This site on the phosphatase NudJ poses a problem of mixed chemistry. Acidic and basic side chains lie around a tryptophan, beside loops with polar backbone groups, so a binder has to cover greasy surface without stranding the charges nearby. Here the binder is a nanobody, and each candidate changes the parent sequence, the best design up to that point. All structures and outcomes come from prediction, and none from experiment.

The target sequence: MVRPHITVATVVEAQRRFLLVEEKIQGKVVFNQPAGHLKTDEDVVDGAKRELWEETGLDLSPQALTGIYLFDVPREDRSYLRFNFSLALDEPVGTAPRDPSIIRCHWLSLEQIRELDEERKLRSPLVLSSIVDYLKGHEYPLSILHRFLPATEPSL

The starting nanobody: EVQLVESGGGLVQPGGSLRLSCAASGRTSGITAMGWFRQAPGKGRELVASISINFGFTYYPDSVEGRFTISRDNAKRMVYLQMNSLRAEDTAVYYCAAEHLDSSGILTRYWGQGTQVTVSS

Backbone model:
């Protein structure tokens, strides 16, 4: 059994529209929420901030944790532990992704996202599931997340 | 109405270094990111470095990573690009850019006039 890859993702919502990224993965165009792997020595909230900026240009912090998902992708021989966050804005804003694999960002309604799901264009089932969980009001304060660093070794 | 003024371009030998500077003025309070693009003759503009204003994240494409370093001085509204180990393919006009987000959520990119960097023996 391999250890899960830790990933972070954010449901970004404004006026019932959700921010998705159109990206090219192995020659195919898919739609995802702003998301990525946690880096070494990176707190999950900091990873979410970084992925938001890299993939959308939003230099903002998520406001809440909406869920933690463990899922397997047997085709990849991988397991993922995904921390899902939310960020609610008053209105849709302009975007500027840095990552060249991001073709562009879209503010989409739930109906449009369901159409993408029916066309099998979403990166994973968690894109739609996390939005549904967010809309159900699943919201937990970021203070539930803790990172304990080891004490600095004394140099006596 | 963001104005950007670049300086520091010039002629340098392969393997040399240059430091570009960019001063921002005008309505700077809405700037969310600054960066540098370059345009070689016959090619489109390409991003070479970017820095976010709030959290200070940086981004570099593979072609310059490890050789170029972007930094900022928020008190002076300055952004710098340190370019080391320069190569002939780095020859281009370098443009400072700023991304400004207004209160209506409209993002506008502002450009400087450009500064020529030539890497030639």
């Amino acid at each position: 059994m391999v250890r899960p890859h830790i990933t972070v993702a954010t449901v970004v919502e404004a006026q019932r529209r959700f921010l998705l990224v159109e990206e090219k993965i192995q020659g195919k165009v898919v739609f995802n929420q702003p998301a990525g792997h946690l880096k070494t020595d990176e707190d999950v909230v900091d990873g979410a901030k970084r992925e938001l900026w890299e993939e959308t240009g939003l230099d903002l912090s998520p406001q809440a944790l909406t869920g933690i998902y463990l899922f397997d992708v047997p085709r990849e021989d991988r397991s993922y532990l995904r921390f899902n966050f939310s960020l609610a804005l008053d209105e849709p804003v302009g975007t500027a992704p840095r990552d060249p694999s991001i073709i562009r960002c879209h503010w989409l309604s739930l109906e449009q996202i369901r159409e993408l799901d029916e066309e099998r264009k979403l990166r994973s089932p968690l894109v739609l599931s996390s939005i549904v969980d967010y809309l159900k009001g699943h919201e937990y304060p970021l203070s539930i997340l803790h990172r304990f660093l080891p004490a600095t070794e004394p140099s006596l | 109405e963001v104005q950007l003024v670049e300086s520091g371009g010039g002629l340098v030998q392969p393997g040399g270094s240059l430091r570009l500077s960019c001063a921002a003025s005008g309505r700077t309070s809405g700037i969310t990111a600054m960066g540098w693009f370059r345009q070689a003759p016959g090619k489109g503009r390409e991003l070479v470095a970017s820095i976010s204003i709030n959290f200070g994240f940086t981004y570099y494409p593979d072609s310059v990573e490890g050789r170029f370093t972007i930094s900022r001085d928020n008190a002076k509204r300055m952004v710098y690009l340190q370019m080391n180990s320069l190569r002939a393919e780095d020859t281009a006009v370098y443009y400072c850019a700023a991304e400004h987000l207004d209160s209506s959520g409209i993002l506008t990119r502002y450009w400087g006039q450009g500064t020529q960097v030539t890497v030639s023996s």

Residues are numbered sequentially along each chain, not by an antibody scheme.

## Position 57

In what direction, if any, would F to D at position 57 move predicted binding? Sharply downward. The parent's F57, in CDR2, lies against the target's K49, R50 and W53, while the candidate cannot be placed reliably. Aspartate might seem a match for two basic residues, but the ring probably matters more, covering their hydrocarbon stems and the tryptophan.

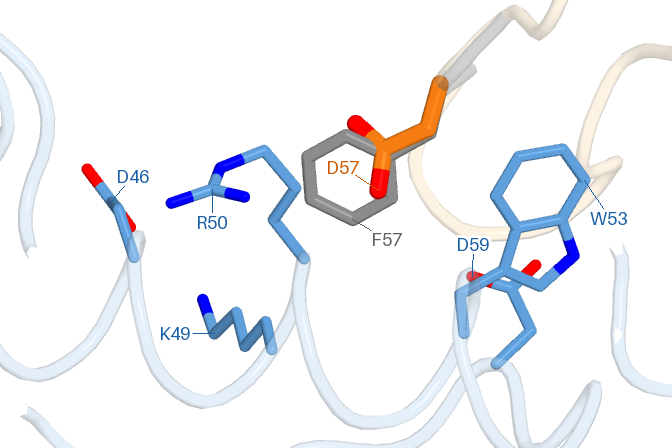
F to D at position 57, overlaid on the parent's pose near target K49, R50 and W53, with the old side chain gray, the new one orange and the target blue. Only one of the repeated predictions is pictured each time, with dashes for its possible hydrogen bonds; the discussion ignores those that don't recur across predictions.

## Positions 59 and 105

Are Y to Q at position 59 and G to E at position 105 likely to make the binder stickier? No, it is predicted to be far less sticky. The parent's Y59 rests on target W53, R98 and D99, and its G105, in CDR3, forms a backbone hydrogen bond with target G94. No dependable binding mode emerges, and either the lost ring or the added charge could be responsible.

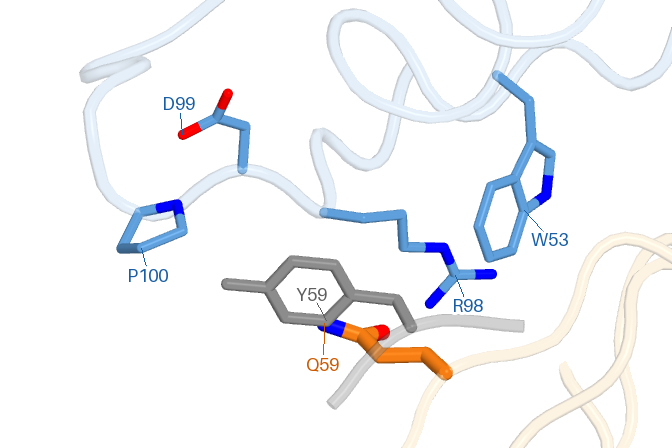
Y to Q at position 59, with target W53, R98, D99 and P100.

## Positions 54 and 58

Are N to V at position 54 and T to S at position 58 tolerated without loss of affinity? No, predicted affinity falls steeply. The binder's N54 hydrogen-bonds to target D59 through both backbone and side chain, whereas T58 only grazes target W53. Valine's side chain cannot hydrogen-bond, making it the likelier cause of the uncertain placement, though neither change is tested alone.

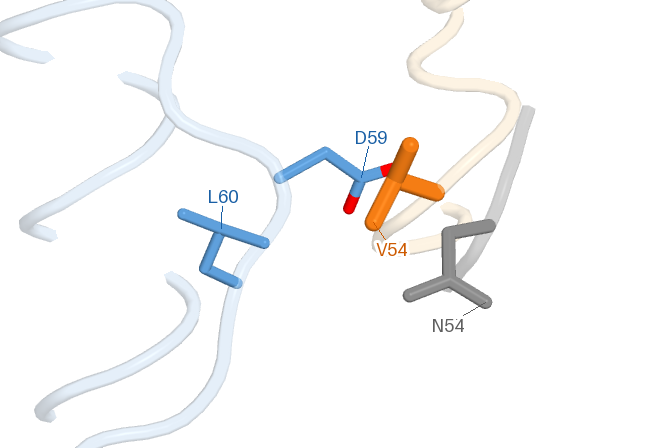
N to V at position 54, overlaid on the parent's pose beside target D59 and L60.

## Positions 50 and 59

Which way would S to R at position 50 and Y to K at position 59 move computed binding? Far downward. The binder's small S50 sits against target W53 and hydrogen-bonds to target R98, which the binder's Y59 also touches. Two long cations could crowd and repel that arginine, perhaps explaining why the candidate finds no settled position.

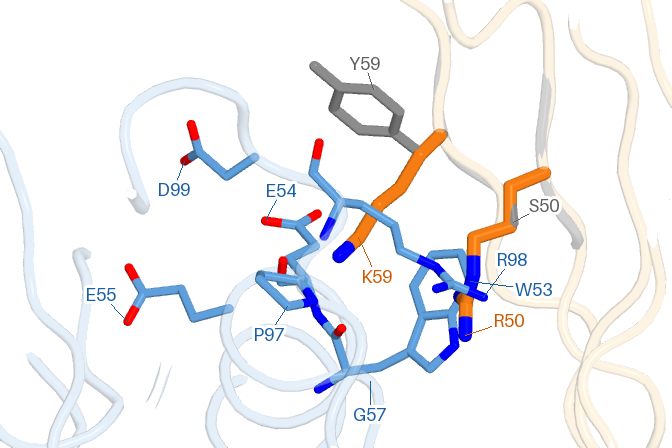
S to R at position 50 and Y to K at position 59, overlaid on the parent's pose near target W53, E54, R98 and D99.

## Positions 53 and 99

Are I to V at position 53 and E to D at position 99 likely to make the binder stickier? Yes, it is predicted to be stickier, and this candidate becomes the parent sequence. The binder's V53 keeps the backbone hydrogen bond to target D59, and its D99 keeps the salt bridge to target R98. Shorter side chains may fit more neatly, but the unchanged contacts neither explain the gain nor show which change supplies it.

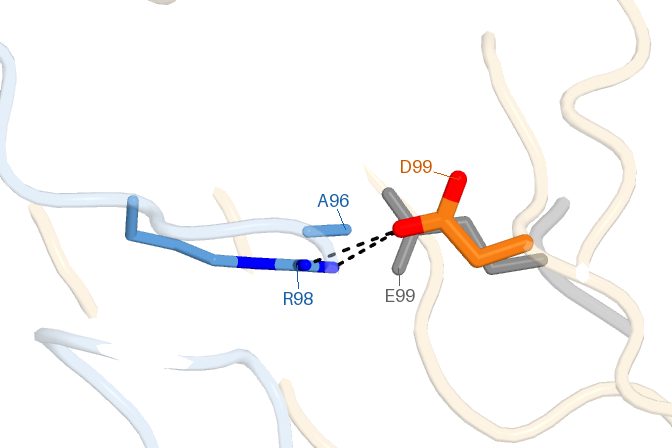
E to D at position 99, with target A96 and R98.

## Positions 54 and 59

Are N to F at position 54 and Y to L at position 59 tolerated? No, much of the predicted affinity is lost. In this parent, Y59 spans target W53, E54, R98, D99 and P100. Leucine lacks its flat face, and phenylalanine lacks the amide that N54 offers target D59. Either loss could leave the candidate without a credible fit.

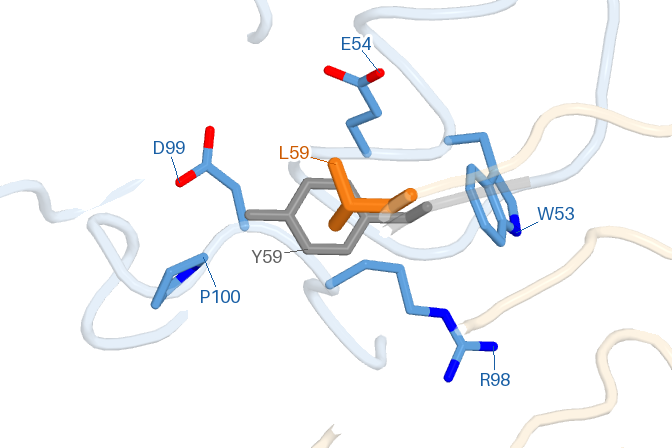
Y to L at position 59, with target W53, E54, R98, D99 and P100.

## Position 59

In what direction, if any, would Y to W at position 59 move predicted binding? Upward, and the change is carried forward. The binder's W59 meets the same target residues as the tyrosine: W53, E54, R98, D99 and P100. Its larger ring system probably covers them more fully, offering a broad face suited to arginine, proline and another tryptophan.

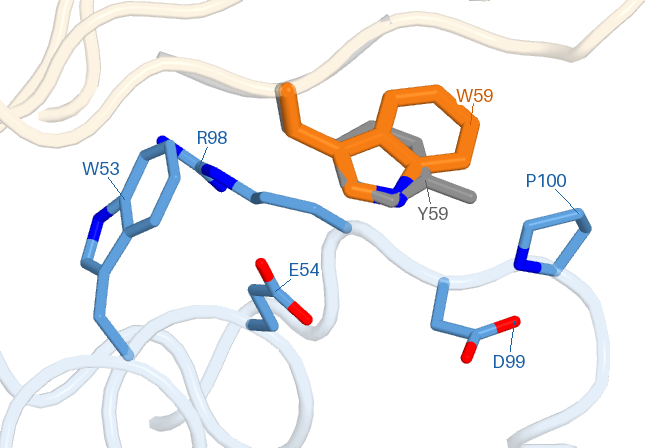
Y to W at position 59, with target W53, E54, R98, D99 and P100.

## Position 56

Is G to N at position 56 likely to make the binder stickier? No, predicted binding is about the same, and the parent sequence stands. Neither residue keeps a lasting contact with the target at this CDR2 position, so the new amide apparently has little to act on.

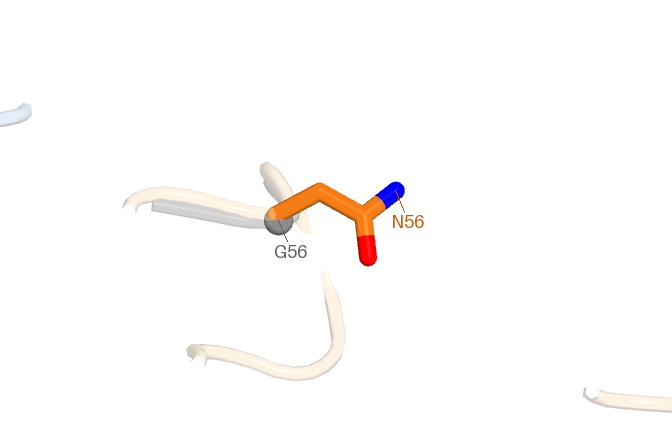
G to N at position 56, with no target residue close enough to draw.

## Positions 59 and 107

Are W to Y at position 59 and L to I at position 107 tolerated without loss of affinity? No, predicted affinity drops heavily. The parent's L107, in CDR3, lies along target G94, T95 and A96. The candidate has no trustworthy placement, yet it differs only by I107 from the earlier Y59 parent, which has one. Beyond the cost of giving up tryptophan, isoleucine's branch near the backbone probably fits this loop poorly.

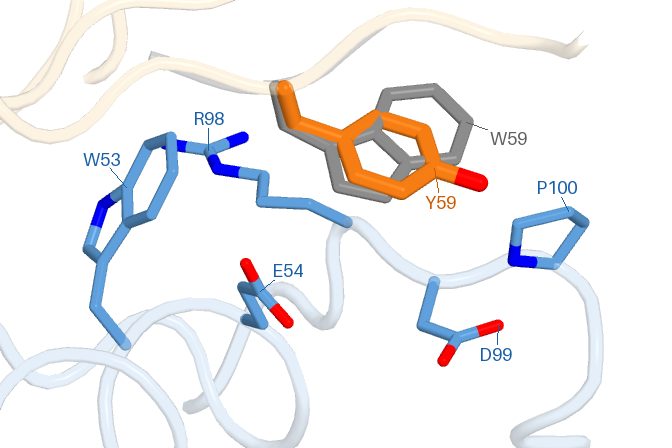
W to Y at position 59, with target W53, E54, R98, D99 and P100.

## Position 105

Which way would G to V at position 105 move computed binding? Downward. The binder's V105 retains the backbone hydrogen bond to target G94 and adds contact with target E91 and V93. That extra contact does not pay off, possibly because the binder's loop prefers glycine's freedom to bend.

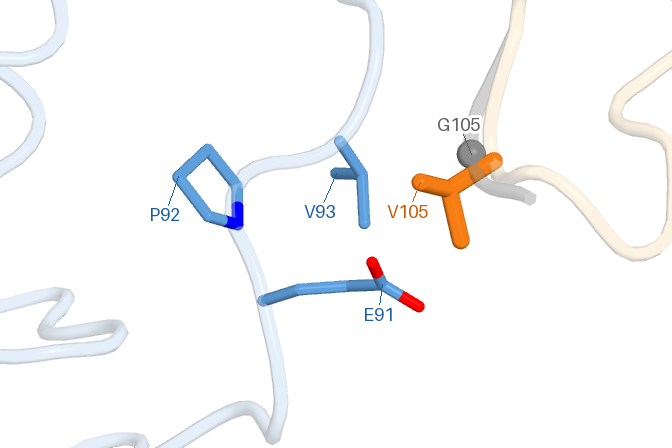
G to V at position 105, with target E91, P92 and V93.

## Positions 52 and 55

Are S to L at position 52 and F to K at position 55 likely to make the binder stickier? No, it is expected to be much less sticky. The parent's S52 touches target W53 and hydrogen-bonds to target D59, while its F55 covers target K49, D59, L60 and S61. The candidate's position is unresolved. Leucine replaces a hydroxyl with bulk and lysine brings like charge toward target K49, so both are plausible causes.

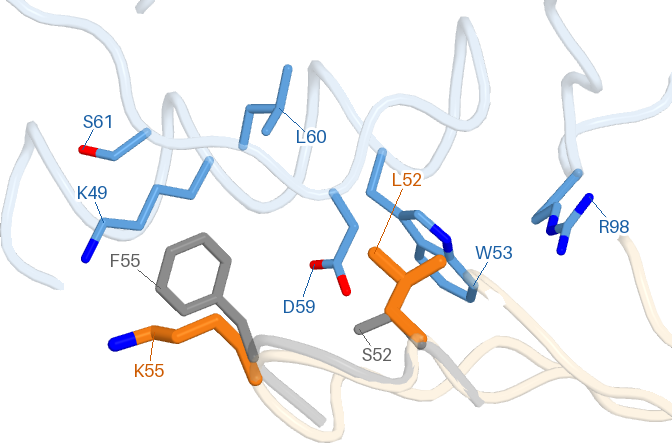
S to L at position 52 and F to K at position 55, overlaid on the parent's pose near target K49, W53, D59, L60 and S61.

## Positions 53 and 55

Are V to L at position 53 and F to H at position 55 tolerated? No, predicted affinity is lost. Both binder positions keep their backbone hydrogen bonds to target D59. H55 still lies against target K49 and L60, but trades phenylalanine's packing on target D59 and S61 for hydrogen bonds. Those bonds may not repay the cost of shedding water, though L53 could also be responsible.

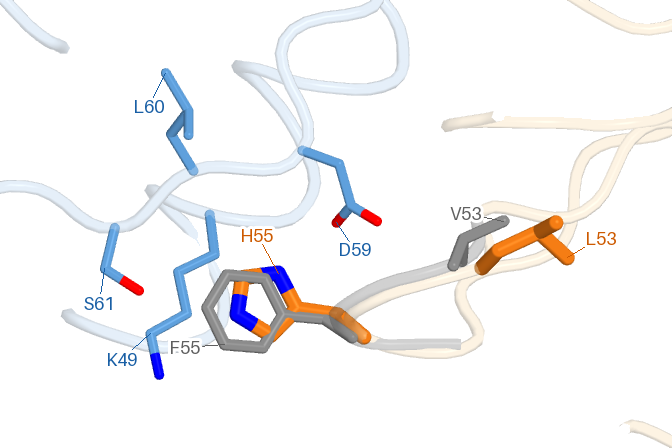
V to L at position 53 and F to H at position 55, with target K49, D59, L60 and S61.

## Positions 59 and 104

In what direction, if any, would W to H at position 59 and S to R at position 104 move predicted binding? Steeply downward. The parent's S104 only brushes target E91, while its W59 covers the broad patch around target W53 and R98. Histidine's smaller, more polar ring may explain why no convincing complex forms, but the arginine cannot be ruled out.

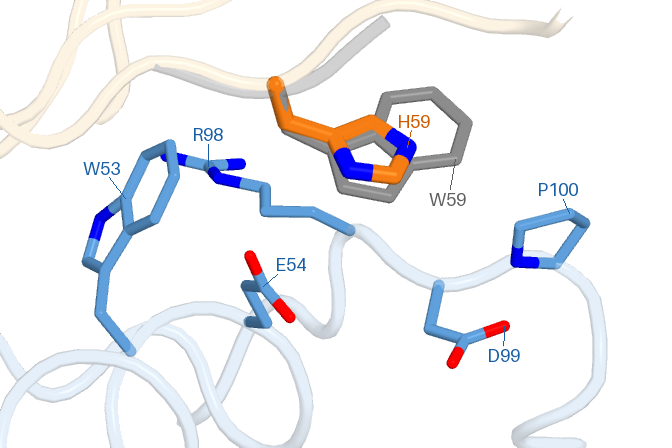
W to H at position 59, with target W53, E54, R98, D99 and P100.

## Position 53

Is V to A at position 53 likely to make the binder stickier? No, it is predicted to be less sticky. The backbone hydrogen bond to target D59 remains, so the contacts do not explain the decline. Valine may help support the shape of CDR2.

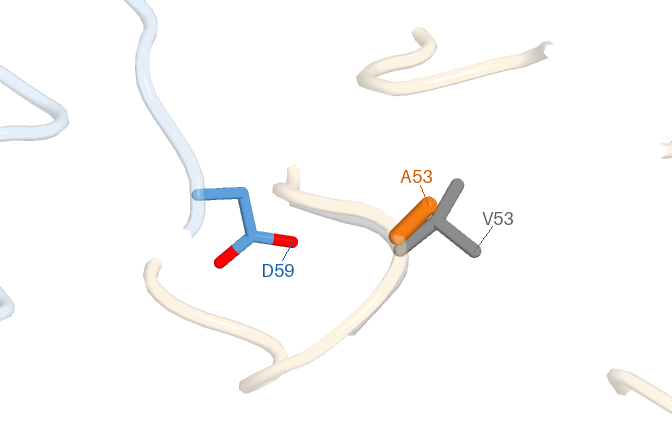
V to A at position 53, with target D59.

## Positions 99 and 107

Are D to E at position 99 and L to R at position 107 tolerated without loss of affinity? No, the predicted loss is large, and the candidate cannot be positioned with confidence. The parent's D99 pairs with target R98, as glutamate does in the starting design. Suspicion therefore leans toward R107, which puts a long cation where leucine fits against target G94, T95 and A96, although that change is not isolated.

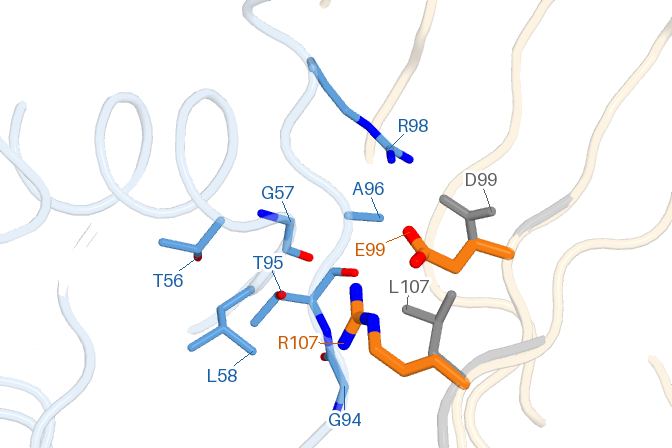
D to E at position 99 and L to R at position 107, overlaid on the parent's pose near target G94, T95, A96 and R98.

## What this target asks of a binder

The best design carries I to V at position 53, Y to W at position 59 and E to D at position 99. It is predicted to bind far better than the start, with a confidently modelled interface.

Its sequence: EVQLVESGGGLVQPGGSLRLSCAASGRTSGITAMGWFRQAPGKGRELVASISVNFGFTWYPDSVEGRFTISRDNAKRMVYLQMNSLRAEDTAVYYCAADHLDSSGILTRYWGQGTQVTVSS

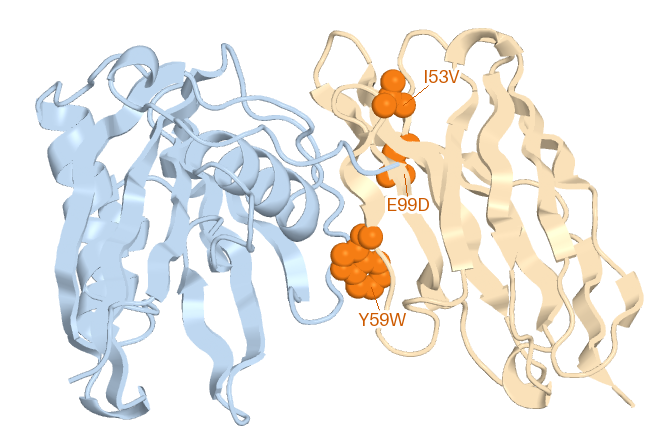
The final complex, with the target pale blue, the binder pale orange and the side chains that differ from the start as orange spheres.

The predictions favor an interface carried largely by CDR2. The binder's aromatic F55, F57 and W59 cover the target's surface from K49 through W53 to R98 and P100, with tryptophan preferred at position 59. Its small polar S50 hydrogen-bonds to target R98, while S52, N54 and the neighboring backbone hold target D59, with valine favored at position 53. In CDR3, the predictions favor an acid at position 99 for target R98, and glycine at 105 and leucine at 107 against the target's G94 to A96 loop.

They argue against swapping the rings for charged or smaller residues, replacing the hydrogen-bonding side chains with greasy ones, and adding cations near target R98, though much of that evidence comes from paired changes. An added contact or a seemingly matched charge is no guarantee of better predicted binding.